Scientist: An asparagine in a loop near the C-terminus stands out at this site, with several nanobody side chains gathered around it. The target is a phage tail assembly chaperone from an unclassified Alcaligenes.

Its sequence is: MRHDNLIYVLLKKYPAAVHGQDFWVGHPINRTTGEQSGAPFIMDWRLENTSMPTSEDIADLWQQYGEEALAYEFSTNARAQRDALLLELDSIVNNPLRFTSFEAVEQSSLAEYRQALLDVPQQAGFPNAIDWPKKPECIARA

The starting nanobody is: DVQLQESGGGLVQAGGSLRLSCAASGSLSDLGLVGWWRQAPGKEREFVARILDGGNTKLADSVKGRFTISIDSAENTLALQMNRLKPEDTAVYYCFANNWRQYWGQGTQVTVSS

Modelled complex:
């Protein structure tokens, strides 16, 4: 379970709550990598007339909503990665002088790559497993 | 940065069994989803089985009742037990993990002869 997954499952049970106002979530980090190194936890709980969820309550929420929470995280991450690749590509192809400097076969490869990026959410494996389109080599020369 | 390595593939007659293993360089319990995908020659990669963090499992309809997915916590390995193998199960089998990045193994060949 990651930091944002805990926020997600808490909001499924408490849909009116606001992370950063009604409750706060934290996680330990690996100082070398900066990545999450252990389970997330509730740092503070301020919902009136509601006891802070226990570790057992969180485990139950994870069993109920965990698949949905992971799918949401994976979809969000995949769309962000695709949008970053589209931004890089569009900085090249939206410049007419740069784009016309490519060979006709290279222009076709760029167009196919752009369409394949747009089609990522329609892949059968989305969001759990994604076949990322191969970046055309001509992008490195731009 | 997670490295995945499959083992246990090979040649088997139809009706036989194989057990695939996947070793990970990091704890499998720290990954949100771990599982198996396969690719037959000339076909798209297809889902076989997965385990979510917390132990929830799913198998493809084509393998339900024949395949079992499990994690060995002591050895930190993901396993796929494949029983009653059919020629259509012939493929390269990939260990797969997804967390905030996706990780693929190199693949292991499974060949089922008639």
């Amino acid at each position: 379970m990651r930091h944002d997954n805990l926020i997600y499952v808490l909001l499924k049970k408490y849909p009116a709550a606001v992370h950063g106002q009604d409750f706060w979530v934290g996680h330990p980090i690996n100082r070398t990598t900066g990545e999450q190194s252990g389970a997330p936890f509730i740092m503070d709980w301020r919902l009136e007339n509601t006891s802070m969820p226990t570790s057992e309550d969180i485990a139950d929420l994870w069993q109920q909503y965990g698949e949905e929470a992971l799918a949401y995280e994976f979809s969000t991450n995949a769309r962000a990665q695709r949008d970053a690749l589209l931004l890089e590509l569009d900085s090249i192809v939206n410049n007419p002088l740069r784009f016309t400097s490519f060979e006709a076969v290279e222009q076709s490869s760029l167009a196919e790559y752009r369409q394949a990026l747009l089609d990522v959410p329609q892949q059968a494996g989305f969001p759990n497993a994604i076949d990322w389109p191969k970046k055309p080599e001509c992008i490195a020369r731009a | 940065d997670v490295q995945l390595q499959e083992s246990g593939g090979g040649l088997v007659q139809a009706g036989g069994s194989l057990r695939l293993s996947c070793a990970a360089s990091g704890s499998l319990s720290d990954l949100g989803l771990v599982g198996w995908w396969r690719q037959a020659p000339g076909k798209e990669r297809e889902f076989v089985a997965r385990i979510l963090d917390g132990g929830n499992t799913k198998l493809a309809d084509s393998v339900k009742g024949r395949f079992t997915i499990s994690i060995d916590s002591a050895e930190n390995t993901l396993a796929l037990q494949m029983n009653r193998l059919k020629p259509e199960d012939t493929a390269v089998y990939y260990c797969f993990a997804n967390n905030w990045r996706q990780y693929w193994g190199q693949g292991t060949q499974v060949t089922v002869s008639s």

How do they meet?

Colleague: That is target Asn128, numbering each chain sequentially rather than by an antibody scheme. The binder's CDR3 and framework tryptophans cover its loop, while CDR2 faces a helical stretch including target Trp62, Glu67 and Leu70. All structures and effects here are computed predictions, with no binding measurements behind them.

Scientist: What does p.Leu33Thr do in the binder's CDR1?

Colleague: Predicted binding is reduced. Leu33 rests against target Phe74 and Asn128, which the shorter, more polar threonine may struggle to reach. The variant has no reliable pose to confirm that.

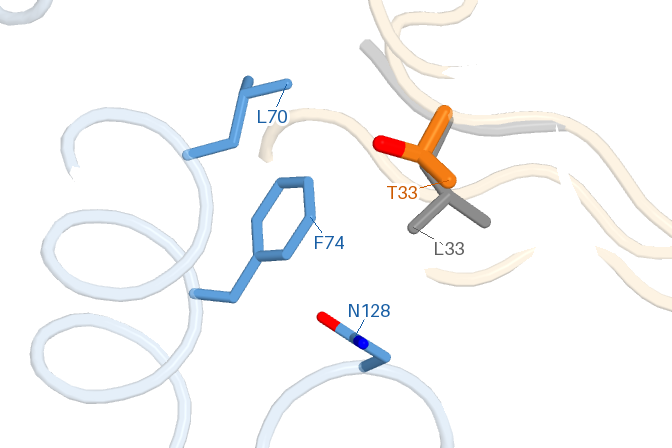
The p.Leu33Thr variant laid onto the earlier pose, with the old side chain gray, the new one orange, and target Leu70, Phe74 and Asn128 blue. Dashes in these pictures mark polar contacts in a single prediction; only those that persist from model to model count as bonds in the text.

Scientist: And p.Asn99Leu, in CDR3?

Colleague: Computed binding goes down. Asn99 only grazes target Arg2 and Phe74, and the leucine variant cannot be placed with confidence, so the contacts leave this unexplained.

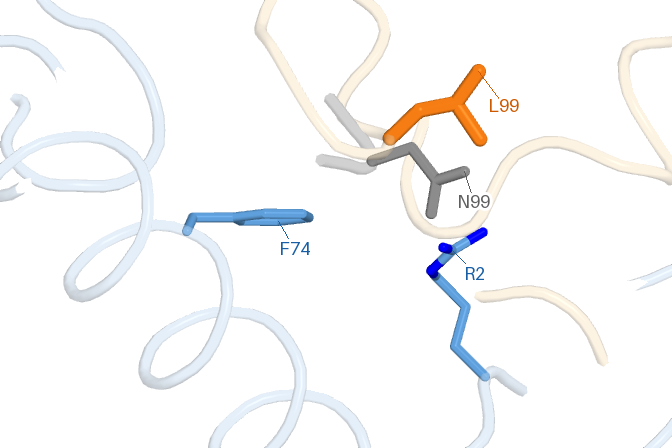
The p.Asn99Leu change with target Arg2 and Phe74.

Scientist: What about p.Gly54Met, in CDR2?

Colleague: It is predicted to bind more weakly. Gly54 lies just within reach of target Trp62 and Gln63. Methionine's placement is uncertain, but it may crowd that helix or disturb a turn that needs glycine's flexibility.

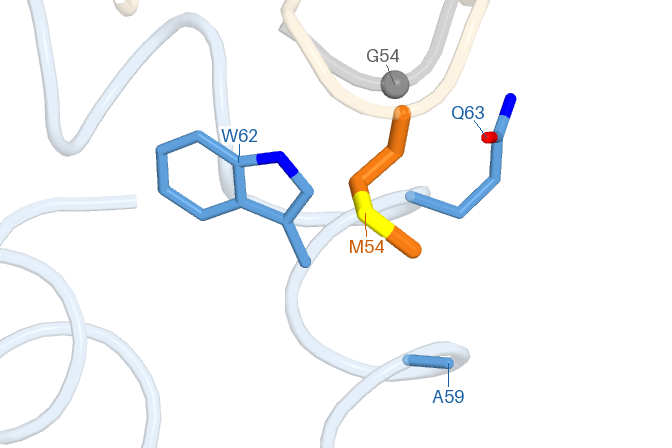
The p.Gly54Met change with target Ala59, Trp62 and Gln63.

Scientist: How does p.Arg50His fare, also in CDR2?

Colleague: Predicted binding is improved, making this the best design so far. Arg50 forms a salt bridge with target Glu67, whereas histidine merely brushes Glu67 and Asn128. Losing a salt bridge does not explain a gain; perhaps the compact polar ring is easier to accommodate.

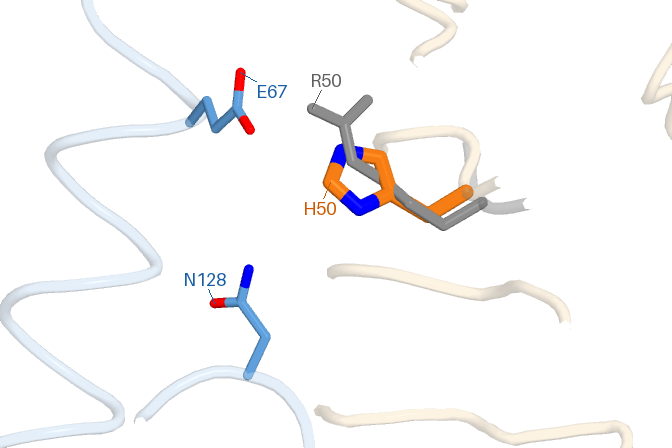
The p.Arg50His change with target Glu67 and Asn128.

Scientist: What happens on adding p.Trp100Gln, in CDR3?

Colleague: Computed binding goes up, and the change is kept. Tryptophan lies against target Arg2, while glutamine hydrogen-bonds to it, plausibly a better match for that charged group. Binder Leu52 also gains contact with target Trp62, though binder Asp53 loses its hydrogen bond to the target's Met1 backbone.

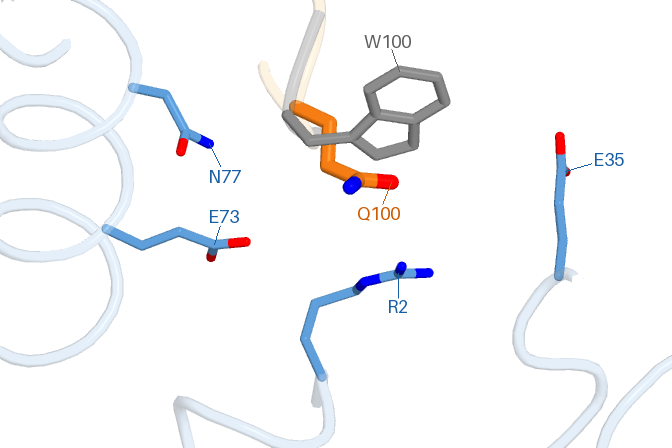
The p.Trp100Gln change with target Arg2, Glu35, Glu73 and Asn77.

Scientist: And p.Asn98Tyr, in the same loop?

Colleague: Predicted binding falls sharply. Asn98 sits against target Phe74 and hydrogen-bonds to the Asn128 backbone. No dependable pose emerges with tyrosine, whose rigid ring probably cannot preserve that bond.

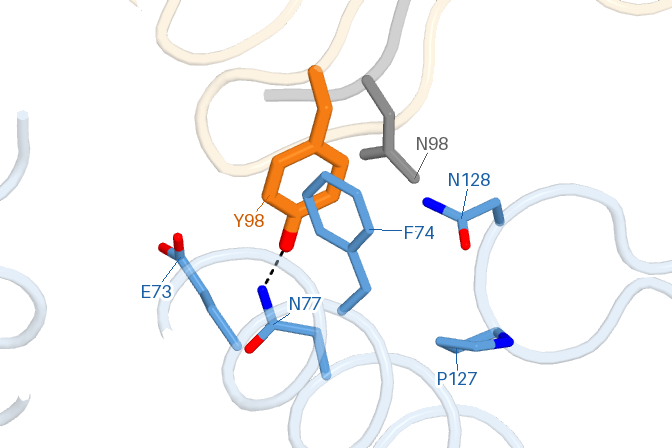
The p.Asn98Tyr change with target Glu73, Phe74, Asn77, Pro127 and Asn128.

Scientist: What does p.Leu52Ser do in CDR2?

Colleague: The variant is predicted to bind far more weakly. Leu52 nestles among target Trp62, Gly66, Glu67 and Leu70. Small, polar serine presumably leaves that helical surface uncovered, although its own contacts are uncertain.

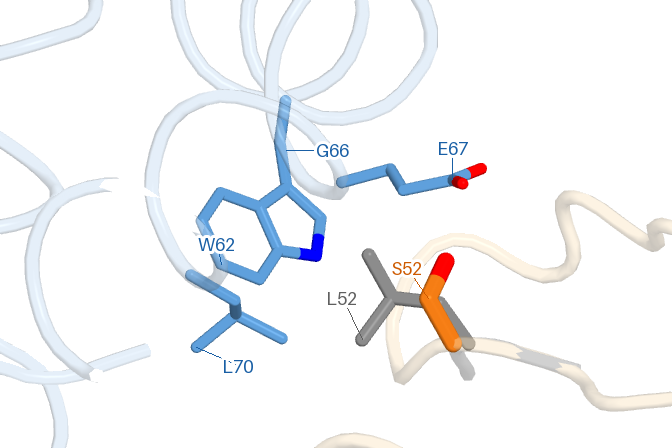
The p.Leu52Ser variant laid onto the earlier pose, with target Trp62, Gly66, Glu67 and Leu70.

Scientist: And p.Asn56Phe, further along CDR2?

Colleague: Predicted binding is essentially unchanged, so Asn56 stays. Its hydrogen bond to the target's Gln63 backbone gives way to ring packing against Trp62 and Gln63. Binder Asp53 regains its bond to target Met1, while binder Leu52 loses touch with target Trp62 and Gly66. The gains and losses may cancel.

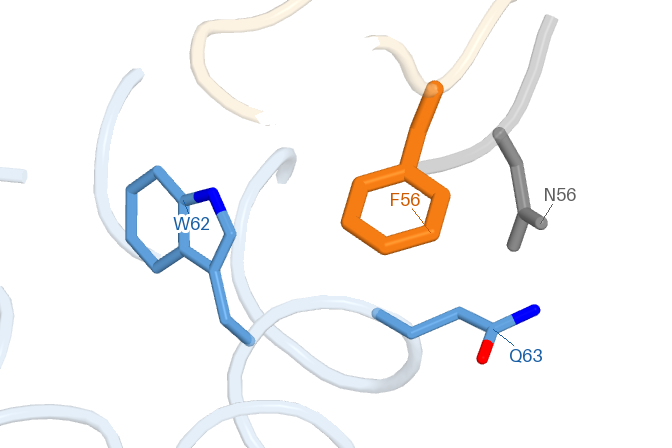
The p.Asn56Phe change with target Trp62 and Gln63.

Scientist: What about p.Asn98Arg, in CDR3?

Colleague: It is predicted to bind more tightly, and joins His50 and Gln100 in the best design so far. Arginine retains the contact with target Phe74 and the bond to the Asn128 backbone, and adds one to the Pro127 backbone. Its length and multiple hydrogen-bond donors seem to suit the loop's carbonyls. Elsewhere, the binder's Gly54 backbone bonds to target Gln63, while binder Leu33 leaves target Asn128 and binder Gln100 loses its bond to target Arg2.

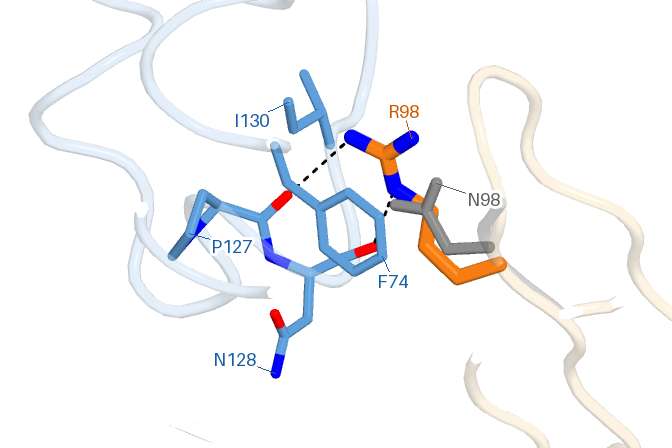
The p.Asn98Arg change with target Phe74, Pro127, Asn128 and Ile130.

Scientist: How does p.Arg98Trp compare with that?

Colleague: Computed binding drops steeply, and the pose becomes unreliable. Tryptophan could in principle lie against target Phe74, but its bulky ring and single donor are unlikely to replace arginine's bonds to the Pro127 and Asn128 backbone.

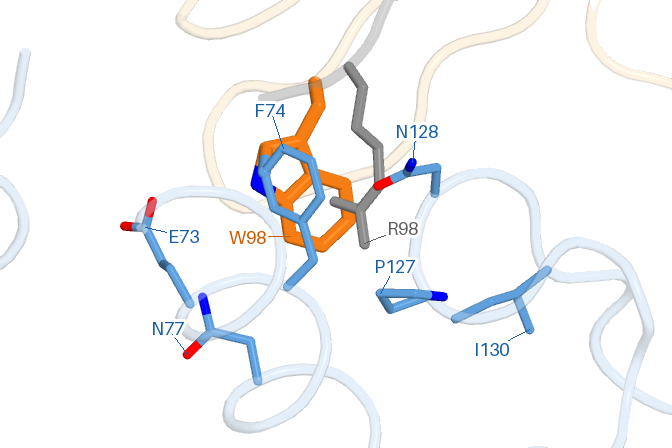
The p.Arg98Trp change with target Glu73, Phe74, Asn77, Pro127, Asn128 and Ile130.

Scientist: And p.His50Ile, in CDR2?

Colleague: Predicted binding is greatly reduced. In the best design so far, His50 leans on target Glu67; isoleucine only skims target Asn128. Binder Arg98 and Gly54 lose their bonds to target Pro127 and Gln63, respectively, although binder Asp53 and Asn56 gain bonds to Met1 and Gln63. Since arginine and histidine are both polar, a purely hydrophobic neighbor may suit the glutamate poorly.

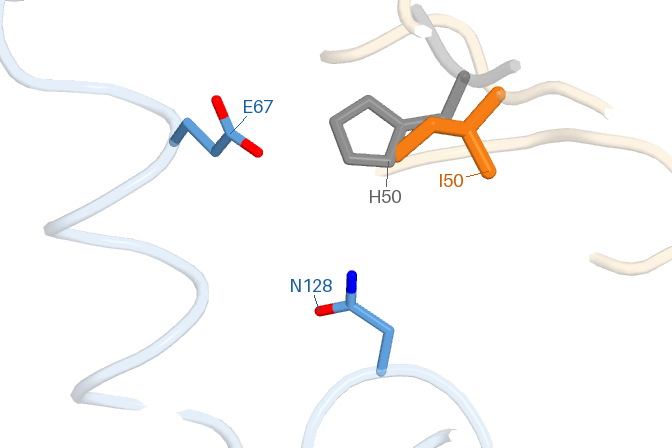
The p.His50Ile change with target Glu67 and Asn128.

Scientist: What does p.Gln102Phe do in CDR3?

Colleague: Much weaker binding is predicted. Gln102 lies along target Ala129 and Ile130 and hydrogen-bonds to the Ile130 backbone. Phenylalanine's side chain cannot make that bond, a likely cause, though the variant's pose is unresolved.

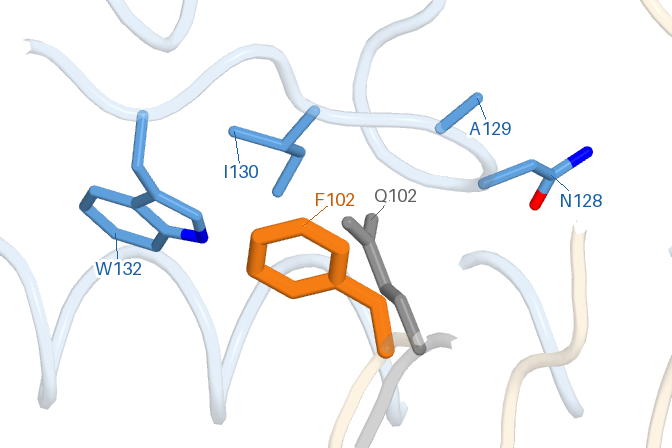
The p.Gln102Phe change with target Asn128, Ala129, Ile130 and Trp132.

Scientist: And p.Arg98Ile?

Colleague: Computed binding goes down a long way, with no trustworthy pose. Isoleucine is short and branched, and its side chain offers nothing to the target's Pro127 and Asn128 carbonyls. That suggests hydrophobic contact with Phe74 would be insufficient by itself.

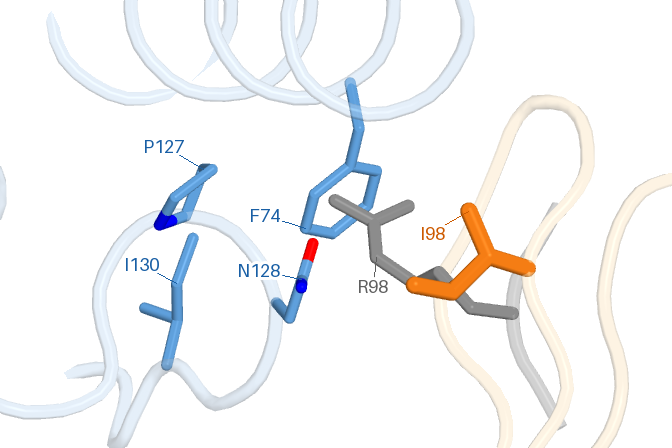
The p.Arg98Ile change with target Phe74, Pro127, Asn128 and Ile130.

Scientist: How does p.Asp53Gln fare in CDR2?

Colleague: Predicted binding stays about level, and Asp53 remains. Both residues bond to target Trp62 through their own backbone, and glutamine also reaches the Met1 backbone. Binder Asn56 gains a bond to the target's Trp62 backbone and contact with Gln63, while binder Gly54 loses its Gln63 bond. The rearrangement apparently brings no net benefit.

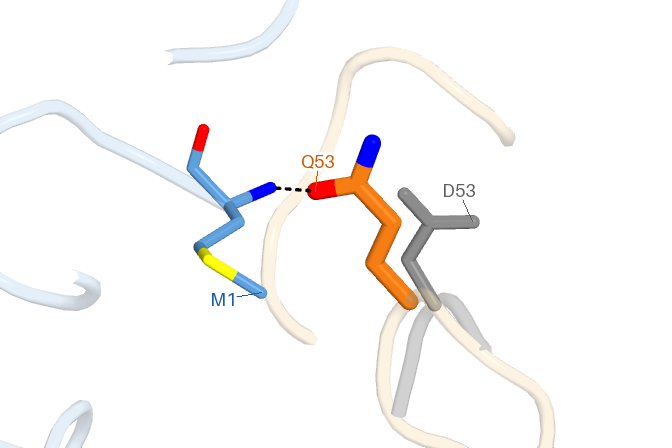
The p.Asp53Gln change with target Met1.

Scientist: What about p.Phe96Trp, at the base of CDR3?

Colleague: Predicted binding is improved, and the change is carried forward. Phenylalanine contacts target Asn128 and Ala129, tryptophan just Asn128. Across the interface, binder Leu33 meets target Leu70, and the backbones of binder Asp53 and Asn56 bond to target Gln63 in place of Gly54. Binder Leu52 parts from target Glu67 and Leu70. The larger ring may help by reseating the nanobody, as its own contacts do not explain the gain.

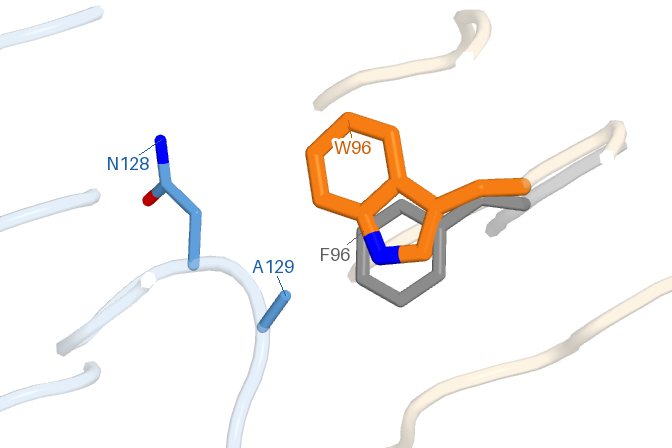
The p.Phe96Trp change with target Asn128 and Ala129.

Scientist: And p.Arg98Phe on that background?

Colleague: It is predicted to bind much more weakly, and cannot be positioned reliably. Arginine's bonds to the target's Pro127 and Asn128 backbone are beyond phenylalanine. As with tyrosine and tryptophan, an aromatic ring near target Phe74 seems a poor substitute.

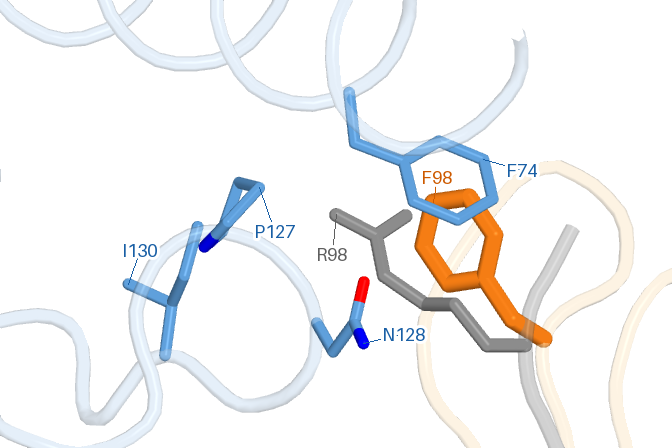
The p.Arg98Phe variant laid onto the earlier pose, with target Phe74, Pro127, Asn128 and Ile130.

Scientist: What does p.Asp53Glu do?

Colleague: Computed binding hardly moves, so the change is not kept. Glutamate preserves the bonds from the binder's backbone to target Trp62 and Gln63 and adds one to the Met1 backbone. As with glutamine, reaching the target's N-terminus appears to matter little.

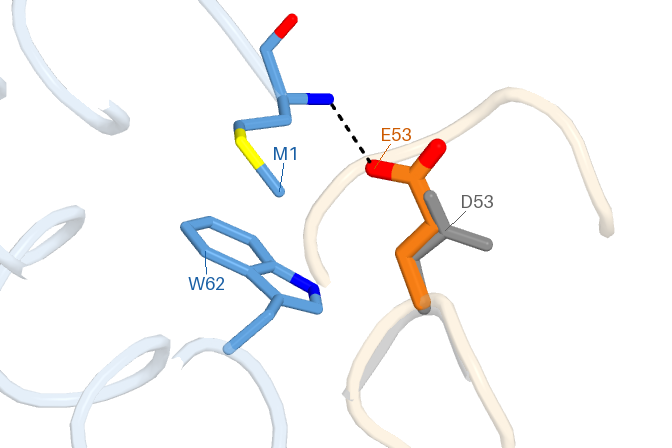
The p.Asp53Glu change with target Met1 and Trp62.

Scientist: Which design is best overall?

Colleague: The one carrying p.Arg50His/p.Phe96Trp/p.Asn98Arg/p.Trp100Gln. It is predicted to bind far more tightly than the start, with a confidently modelled interface.

Its sequence is: DVQLQESGGGLVQAGGSLRLSCAASGSLSDLGLVGWWRQAPGKEREFVAHILDGGNTKLADSVKGRFTISIDSAENTLALQMNRLKPEDTAVYYCWARNQRQYWGQGTQVTVSS

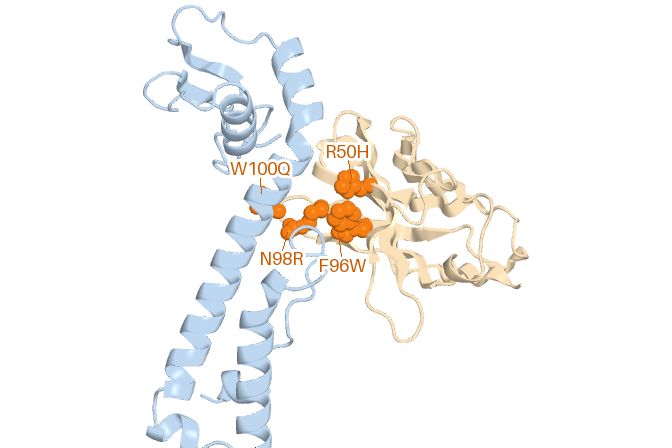
The whole final complex, with the target pale blue, the binder pale orange, and side chains that differ from the start as orange spheres.

Scientist: So what does this target want from a binder?

Colleague: The predictions favor polar side chains that bond to its loop backbone: binder Arg98 for target Pro127 and Asn128, and binder Gln102 for target Ile130. Around them, the binder's aromatic Trp37, Trp96 and Trp104 cover target Gly125, Asn128 and Ala129.

Against the helical surface, they favor leucines at binder positions 33 and 52, glycine at 54, and a compact, polar histidine at 50 beside target Glu67. Glutamine is preferred to tryptophan at 100, where it ends up bonded to target Glu73. Binder Arg45 and Lys58 form salt bridges with target Asp131 and Glu67, though no variant tests them.

Binder positions 53 and 56 tolerate the changes tried, without predicted gain. The predictions argue against aromatic or purely hydrophobic residues at 98, phenylalanine at 102, isoleucine at 50, leucine at 99, methionine at 54, and small polar replacements for Leu33 or Leu52.